Nanobody mutations against a bacterial SWIM-type domain-containing protein

The target is a bacterial SWIM-type domain-containing protein, with this sequence: MDLPIVVSMNPMLYTDRSGQKWAVSGEHWVEVPDALTLDEVGKYMIVEQRETPAVSRDVRSWQVQGSKGNTYTVTDNGGTWTCTCPGFGWRRKCKHVEAQKNESR

The starting nanobody, numbered sequentially along its chain, is: QVQLQESGGGLVQAGGSLRLSCATSTHLSSDYIVAWFRQAPGKEREFVAVLWLGGGTTDYANSVKNRFTISRDNAKNTVYLQMNSLKPEDTAVYYCAAVNRRGLRVISRSDYNWGQGTQVTVSS

Predicted structure:
Amino acid sequence: MDLPIVVSMNPMLYTDRSGQKWAVSGEHWVEVPDALTLDEVGKYMIVEQRETPAVSRDVRSWQVQGSKGNTYTVTDNGGTWTCTCPGFGWRRKCKHVEAQKNESR
Amino acid sequence: QVQLQESGGGLVQAGGSLRLSCATSTHLSSDYIVAWFRQAPGKEREFVAVLWLGGGTTDYANSVKNRFTISRDNAKNTVYLQMNSLKPEDTAVYYCAAVNRRGLRVISRSDYNWGQGTQVTVSS
């Protein structure tokens, strides 16, 4: 099989129990040198272009308007919701998160 | 050559949960990788989740992350896919697949042994 291989998900690096390092993208695995960094993974795996490159996680973000015209960011990071507004803080709740959850149902 | 059989599929309402099982004909050593895939009618088979038996490490497609969990019962020859918060777009035939990575430098879909699939239908 010729390298690099074409994959659909952003690669990650994984070191198995025997110390062997791998580039991994879902079902695709390629042995890589111990010294390989993520910046060099393109020698082994290339992500197929489909849309704007996505992060390796299921993260969604929305821009919302505050009452004083400020713009805040609501983020759904794999089911963990946050907001950049001052009201979110230590309470980890705010109206912006609640509103976005209702619209995302 | 290891044989795989999926079970646990069925009809479930949106928002519901379902657990799929993948029984293997033999014990899978720590050299094995087990994965779940799914295929909706008219679409390509897509990756869902992977479990690396050597370290217990898992990974998931973005579309199912934090809703689906792949796991193994160490006492049994069975790998599971727990599917929570199901959506109509999760409707598909679900396949489990496994490969022994020993001696392979490159692993692609063609290297896996495949099960026959189990249908999951999520109604709105």
């Amino acid at each position: 099989m010729d390298l690099p291989i074409v994959v659909s998900m952003n690669p990650m690096l994984y070191t198995d129990r025997s110390g062997q390092k791998w580039a991994v993208s879902g079902e695709h695995w390629v042995e890589v040198p111990d010294a390989l960094t993520l910046d060099e993974v393109g020698k082994y795996m290339i992500v197929e272009q489909r849309e704007t490159p996505a992060v390796s996680r299921d993260v969604r973000s929305w821009q919302v308007q505050g009452s004083k015209g400020n713009t805040y960011t609501v983020t759904d990071n794999g089911g963990t919701w946050t907001c950049t507004c001052p009201g979110f803080g230590w309470r980890r709740k705010c109206k912006h998160v609640e509103a976005q959850k209702n619209e995302s149902r | 050559q290891v044989q795989l059989q999926e079970s646990g599929g069925g009809l479930v309402q949106a928002g519901g949960s379902l657990r799929l099982s993948c029984a293997t004909s033999t014990h899978l050593s720590s050299d094995y990788i087990v994965a779940w895939f799914r295929q909706a009618p008219g679409k390509e088979r897509e990756f869902v989740a992977v479990l690396w038996l050597g370290g217990g490490t898992t990974d998931y497609a973005n579309s199912v992350k934090n809703r689906f969990t792949i796991s193994r019962d160490n006492a049994k020859n069975t790998v599971y896919l727990q599917m929570n918060s199901l959506k109509p777009e999760d409707t598909a035939v679900y396949y489990c697949a496994a490969v022994n990575r020993r001696g392979l430098r490159v692993i692609s879909r063609s290297d896996y042994n495949w099960g026959q699939g189990t249908q999951v239908t999520v109604s709105s």

All structures and effects on binding described here are computed, not measured.

The first mutant has leucine in place of Arg109 in the binder's CDR3, and its predicted affinity is lower. Arginine forms a salt bridge with target Glu27, which uncharged leucine cannot do. The mutant's pose is too uncertain to say what leucine touches.

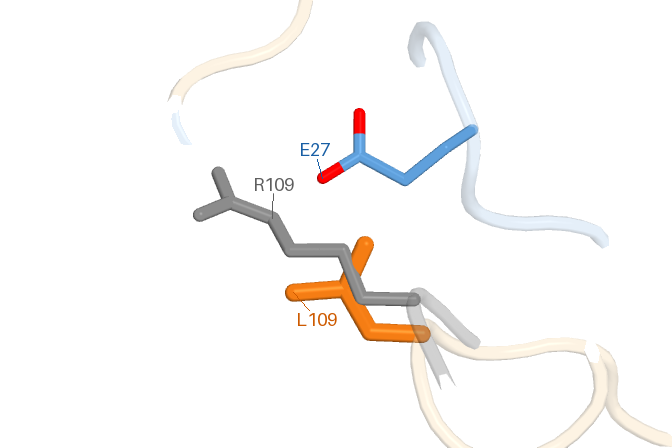
Leucine in place of Arg109 near Glu27, with the old side chain gray, the new one orange and target residues blue. The close-ups each come from a single predicted structure, whose polar contacts are dashed; the discussion ignores those that don't recur across predictions.

With asparagine in place of Arg105, also in CDR3, computed binding is essentially unchanged. Both residues lie against target Glu31 and share a backbone-to-backbone hydrogen bond with it. That bond needs no particular side chain, which may explain the tolerance. The starting sequence remains the working design.

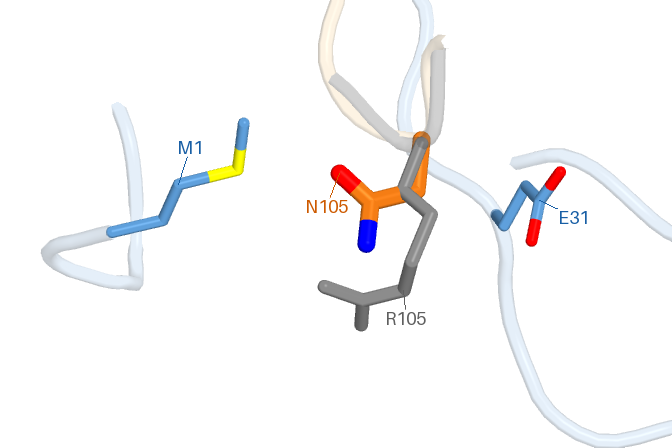
Asparagine in place of Arg105, with target Met1 and Glu31.

Leucine in place of Thr57, in CDR2, is predicted to strengthen binding. Threonine contacts target Tyr14, while leucine reaches both Tyr14 and Trp29. The pose shifts, bringing binder Val50 against target Gly26 and binder Trp52 against target Asp16. A longer nonpolar side chain probably covers the two aromatic rings better. Leu57 joins the working design.

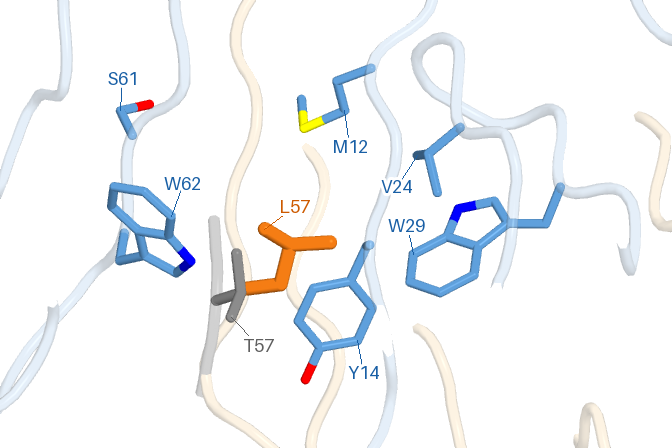
Leucine in place of Thr57, with target Met12, Tyr14, Val24 and Trp29 among the residues shown.

Computed binding goes down with tryptophan in place of Val106 in CDR3. The large ring meets the same target residues as valine, Met1 and Val30, and the binder moves. The extra bulk seems to disturb the fit without finding new partners.

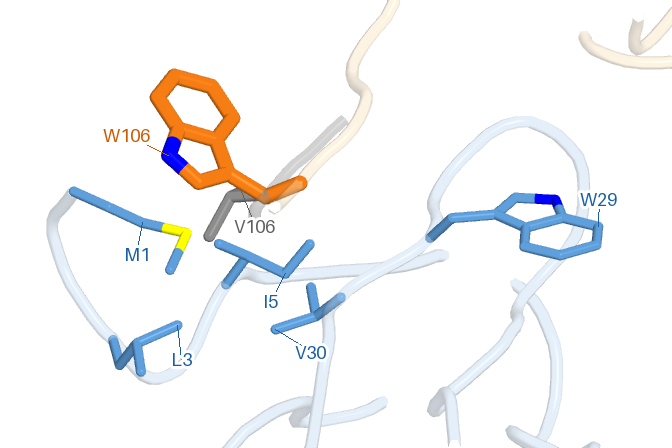
Tryptophan in place of Val106, with target Met1, Val30 and their neighbors.

Serine in place of Gly56, in CDR2, leaves predicted affinity about where it was. Neither residue keeps steady contact with the target, so the added hydroxyl has no evident partner there. Glycine stays.

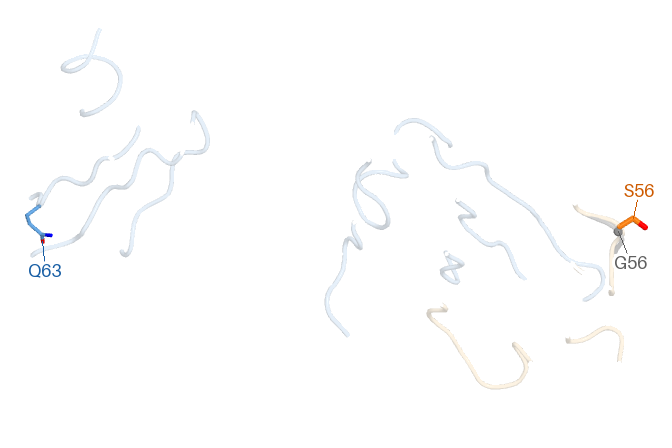
Serine in place of Gly56, with target Gln63.

The neighboring mutation, threonine in place of Gly55, underperforms in silico. Glycine only grazes target Tyr14, whereas threonine rests against it and makes a hydrogen bond, with a shift in pose. An added hydrogen bond does not guarantee a gain: the loop may need glycine's backbone freedom or small size more.

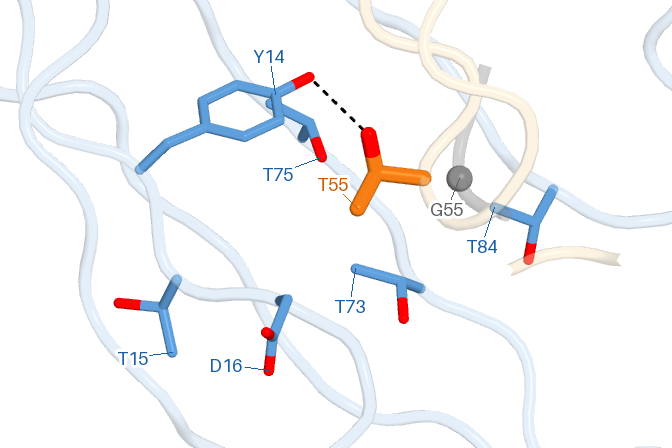
Threonine in place of Gly55, with target residues including Tyr14, Thr15 and Asp16.

Asparagine in place of Arg109 is predicted to weaken binding. It still contacts target Glu27, but the salt bridge is gone. Since both a nonpolar and a neutral polar replacement fall short, arginine's positive charge, helped by its reach, is probably what counts.

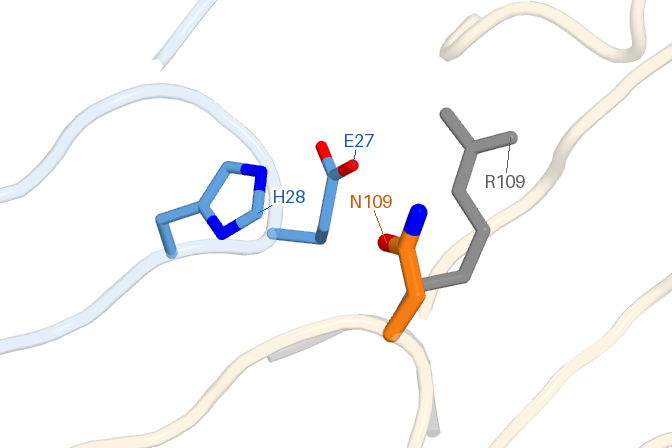
Asparagine in place of Arg109, with target Glu27 and His28.

Leucine in place of Trp52, in CDR2, outperforms the working design in silico. Tryptophan contacts target Tyr14, Asp16 and Trp29. Leucine keeps the two aromatic partners and gives up Asp16, while binder Asp59 gains contact with target Gly26. The smaller hydrophobic side chain may let CDR2 settle more comfortably. Leu52 is carried forward alongside Leu57.

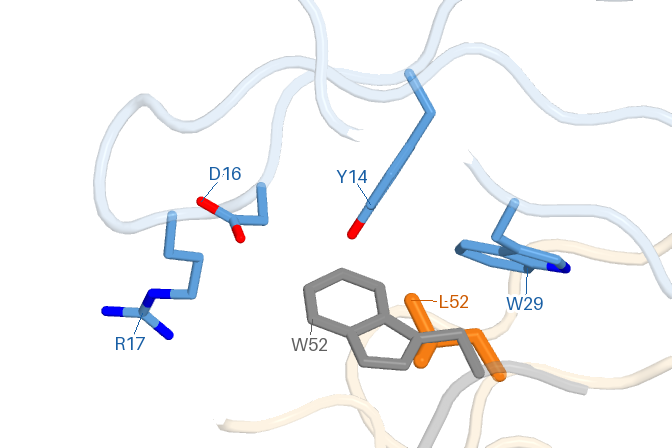
Leucine in place of Trp52, with target Tyr14, Asp16, Arg17 and Trp29.

With tryptophan in place of Arg101 in CDR3, predicted affinity is much lower. Arginine forms a salt bridge with target Asp16 and lies against target Trp22. Tryptophan preserves only the Trp22 contact, and binder Asp59 loses its hold on target Gly26, including a hydrogen bond to the backbone. An aromatic ring appears to be a poor trade for this charge pair.

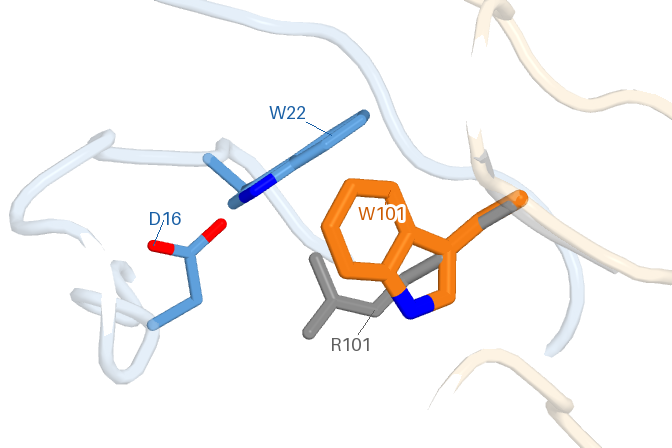
Tryptophan in place of Arg101, with target Asp16 and Trp22.

Phenylalanine in place of Leu104, in CDR3, makes little difference to computed binding. Either side chain only brushes target Trp22 and Glu31. Binder Arg101 adds close contact with target Asp16, and binder Val106 with target Ile5, without evident benefit. Leucine is retained.

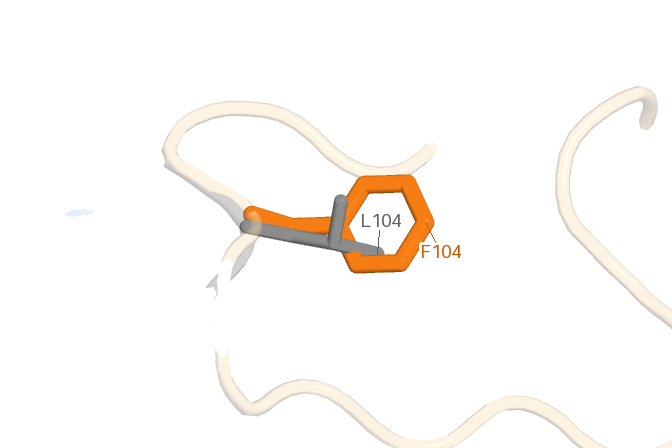
Phenylalanine in place of Leu104, with no target residue near enough to show.

Alanine in place of Tyr112, in CDR3, is predicted to destabilize the complex severely. Tyrosine lies against target Glu27 and hydrogen-bonds to its backbone, while alanine has no steady target contact. Ring and hydroxyl disappear together, so their contributions cannot be separated.

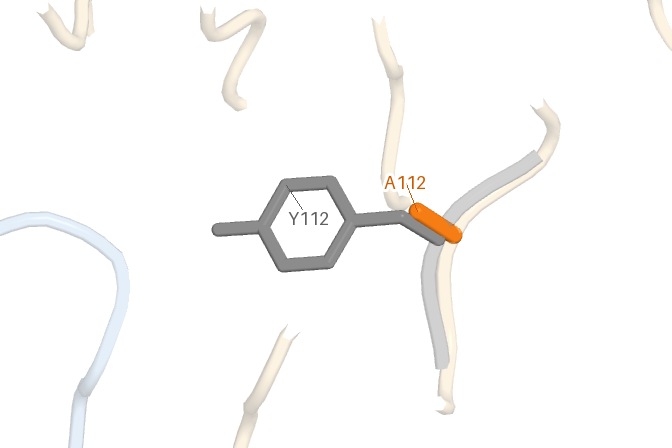
Alanine in place of Tyr112, with no target residue near enough to show.

Computed binding goes down when CDR3 carries phenylalanine in place of Ile107. Both residues contact target Trp22 and Trp29 and make a backbone-to-backbone hydrogen bond with Trp29. These unchanged contacts do not explain the loss, though a flat ring may fit the tryptophans less well than a branched chain.

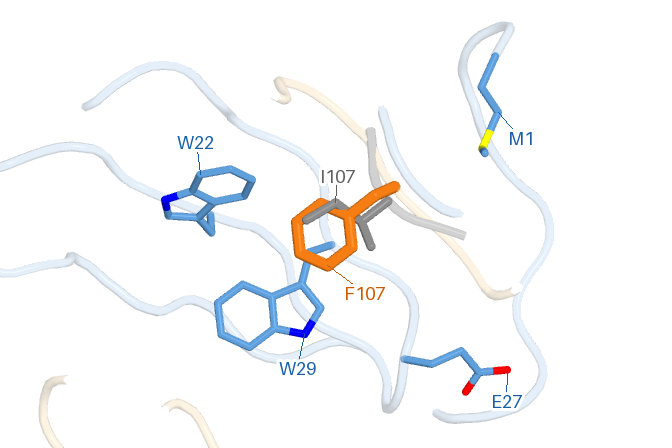
Phenylalanine in place of Ile107, with target Met1, Trp22, Glu27 and Trp29.

For valine in place of Ser108, the next residue in CDR3, predicted affinity is higher. Serine scarcely reaches target Met1 and His28, whereas valine sits against both. Its methyl groups plausibly bury nonpolar surface that serine leaves uncovered. The working design now carries Leu52, Leu57 and Val108.

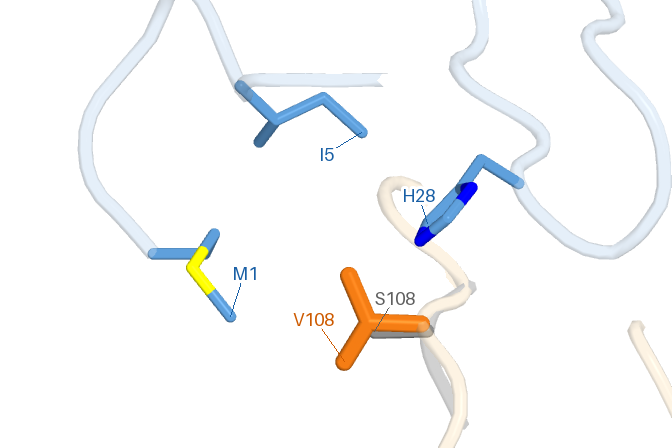
Valine in place of Ser108, with target Met1, Ile5 and His28.

Aspartate in place of Ser110, in CDR3, performs about as well in silico as the working design. The pose shifts, but neither residue has a steady target partner, which is probably why the negative charge is tolerated. Serine stays.

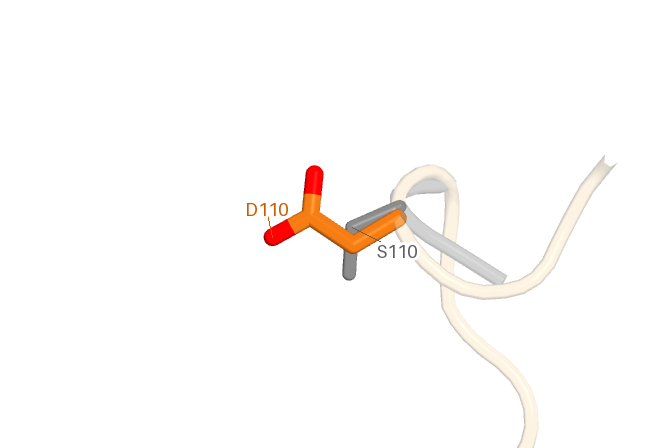
Aspartate in place of Ser110, with no target residue near enough to show.

Tryptophan in place of Ile33, in CDR1, is predicted to weaken binding greatly. Isoleucine contacts target Trp29, and the new ring reaches Trp22 as well. However, the pose shifts: binder Val50 leaves target Gly26, binder Leu57 leaves target Val24, and binder Asp59 loses its hydrogen bond to the Gly26 backbone. The bulky ring seems to pry CDR2 away from these partners.

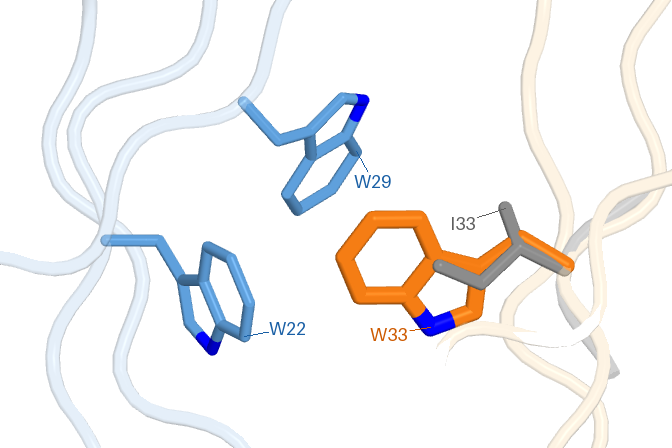
Tryptophan in place of Ile33, with target Trp22 and Trp29.

Phenylalanine in place of Leu104 returns, now alongside Val108, and computed binding again holds level. Contact with target Trp22 and Glu31 remains marginal, although binder Arg105 no longer lies against Glu31. Position 104 appears too peripheral for this exchange to matter, and it remains leucine.

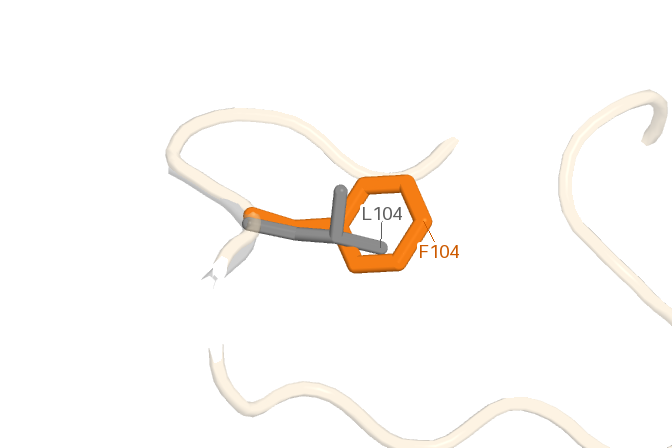
Phenylalanine in place of Leu104, with no target residue close enough to appear.

Isoleucine in place of Gly55 is predicted to destabilize the complex. It makes fuller contact with target Tyr14 than glycine does, but the binder shifts. Its Leu57 loses target Val24, and its Asp59 loses both contact and hydrogen bond with target Gly26. Threonine and isoleucine differ in polarity but both branch next to the backbone, suggesting that the problem is crowding or loop shape.

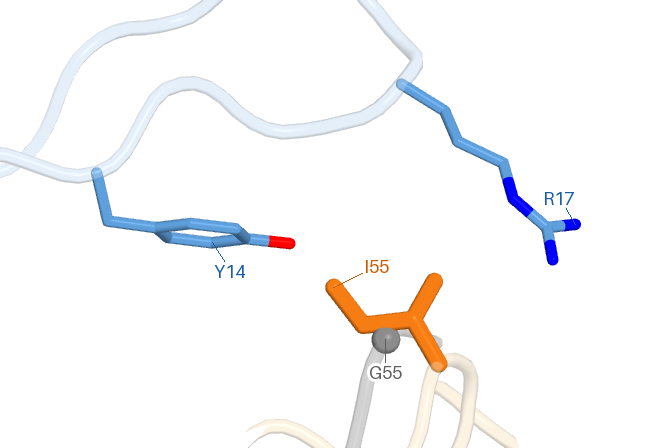
Isoleucine in place of Gly55, with target Tyr14 and Arg17.

With serine in place of Ile107, computed binding goes down sharply. The backbone hydrogen bond with target Trp29 survives, but the side chain no longer rests on Trp22 or Trp29. Binder Arg101 gains contact with Trp29, while binder Asp59 lets go of target Gly26. Taken with phenylalanine, this suggests that the position needs hydrophobic bulk of a particular size and shape.

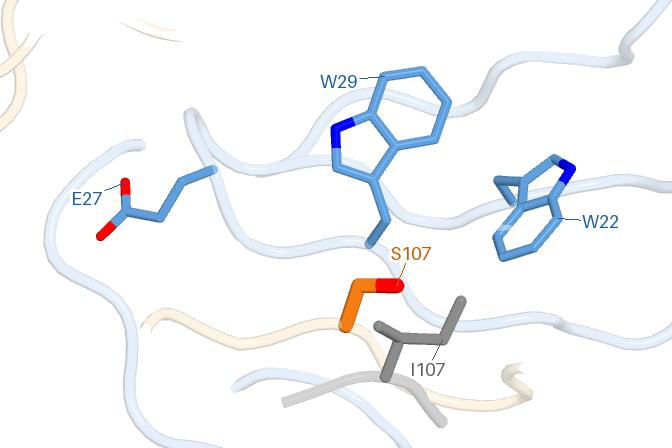
Serine in place of Ile107, with target Trp22, Glu27 and Trp29.

Methionine in place of Leu57 gives much the same predicted affinity. Both contact target Met12, Tyr14, Val24 and Trp29. The pose shifts and binder Asp59 loses its interactions with target Met12 and Gly26, so those are not always decisive. Either hydrophobic side chain seems able to cover the patch, and leucine is kept.

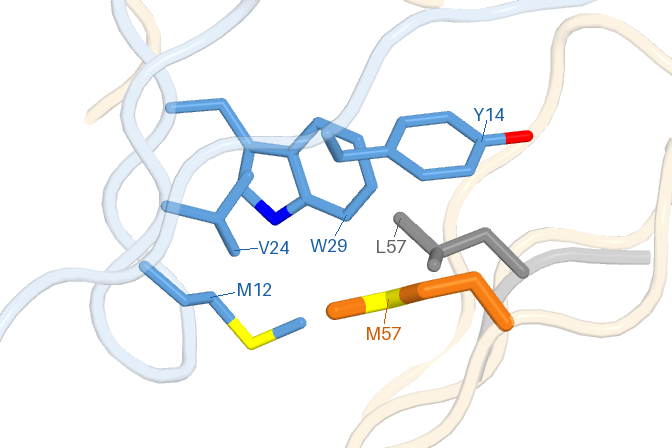
Methionine in place of Leu57, with target Met12, Tyr14, Val24 and Trp29.

The best design overall has leucine in place of Trp52, leucine in place of Thr57 and valine in place of Ser108. It far outperforms the starting nanobody in silico, and its interface is predicted with confidence. Its sequence is: QVQLQESGGGLVQAGGSLRLSCATSTHLSSDYIVAWFRQAPGKEREFVAVLLLGGGLTDYANSVKNRFTISRDNAKNTVYLQMNSLKPEDTAVYYCAAVNRRGLRVIVRSDYNWGQGTQVTVSS

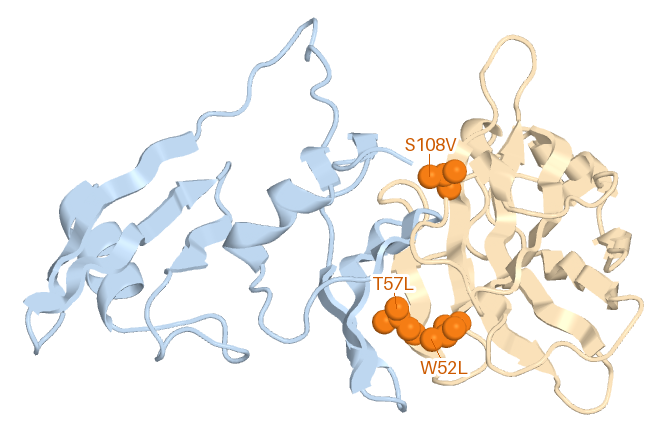
The final complex, with the target pale blue, the binder pale orange and the mutated side chains as orange spheres.

For this target, the predictions favor medium-sized hydrophobic side chains on the strands bearing its Tyr14, Trp22 and Trp29. In the binder, that means isoleucine at 33 and 107, leucine at 52, and leucine or methionine at 57, with valines at 106 and 108 beside target Met1. They also favor arginine at binder positions 101 and 109, paired with target Asp16 and Glu27, and tyrosine at 112 against Glu27. Binder framework residues Phe37 and Phe47 contact the same target loop but remain untested, while backbone hydrogen bonds join CDR3 to target Trp29 and Glu31.

Binder positions 56, 104, 105 and 110 tolerate the replacements tried. The predictions argue against large aromatic rings at 33, 52, 101, 106 and 107, branched residues in place of Gly55, loss of either paired arginine, and small side chains at 107 or 112.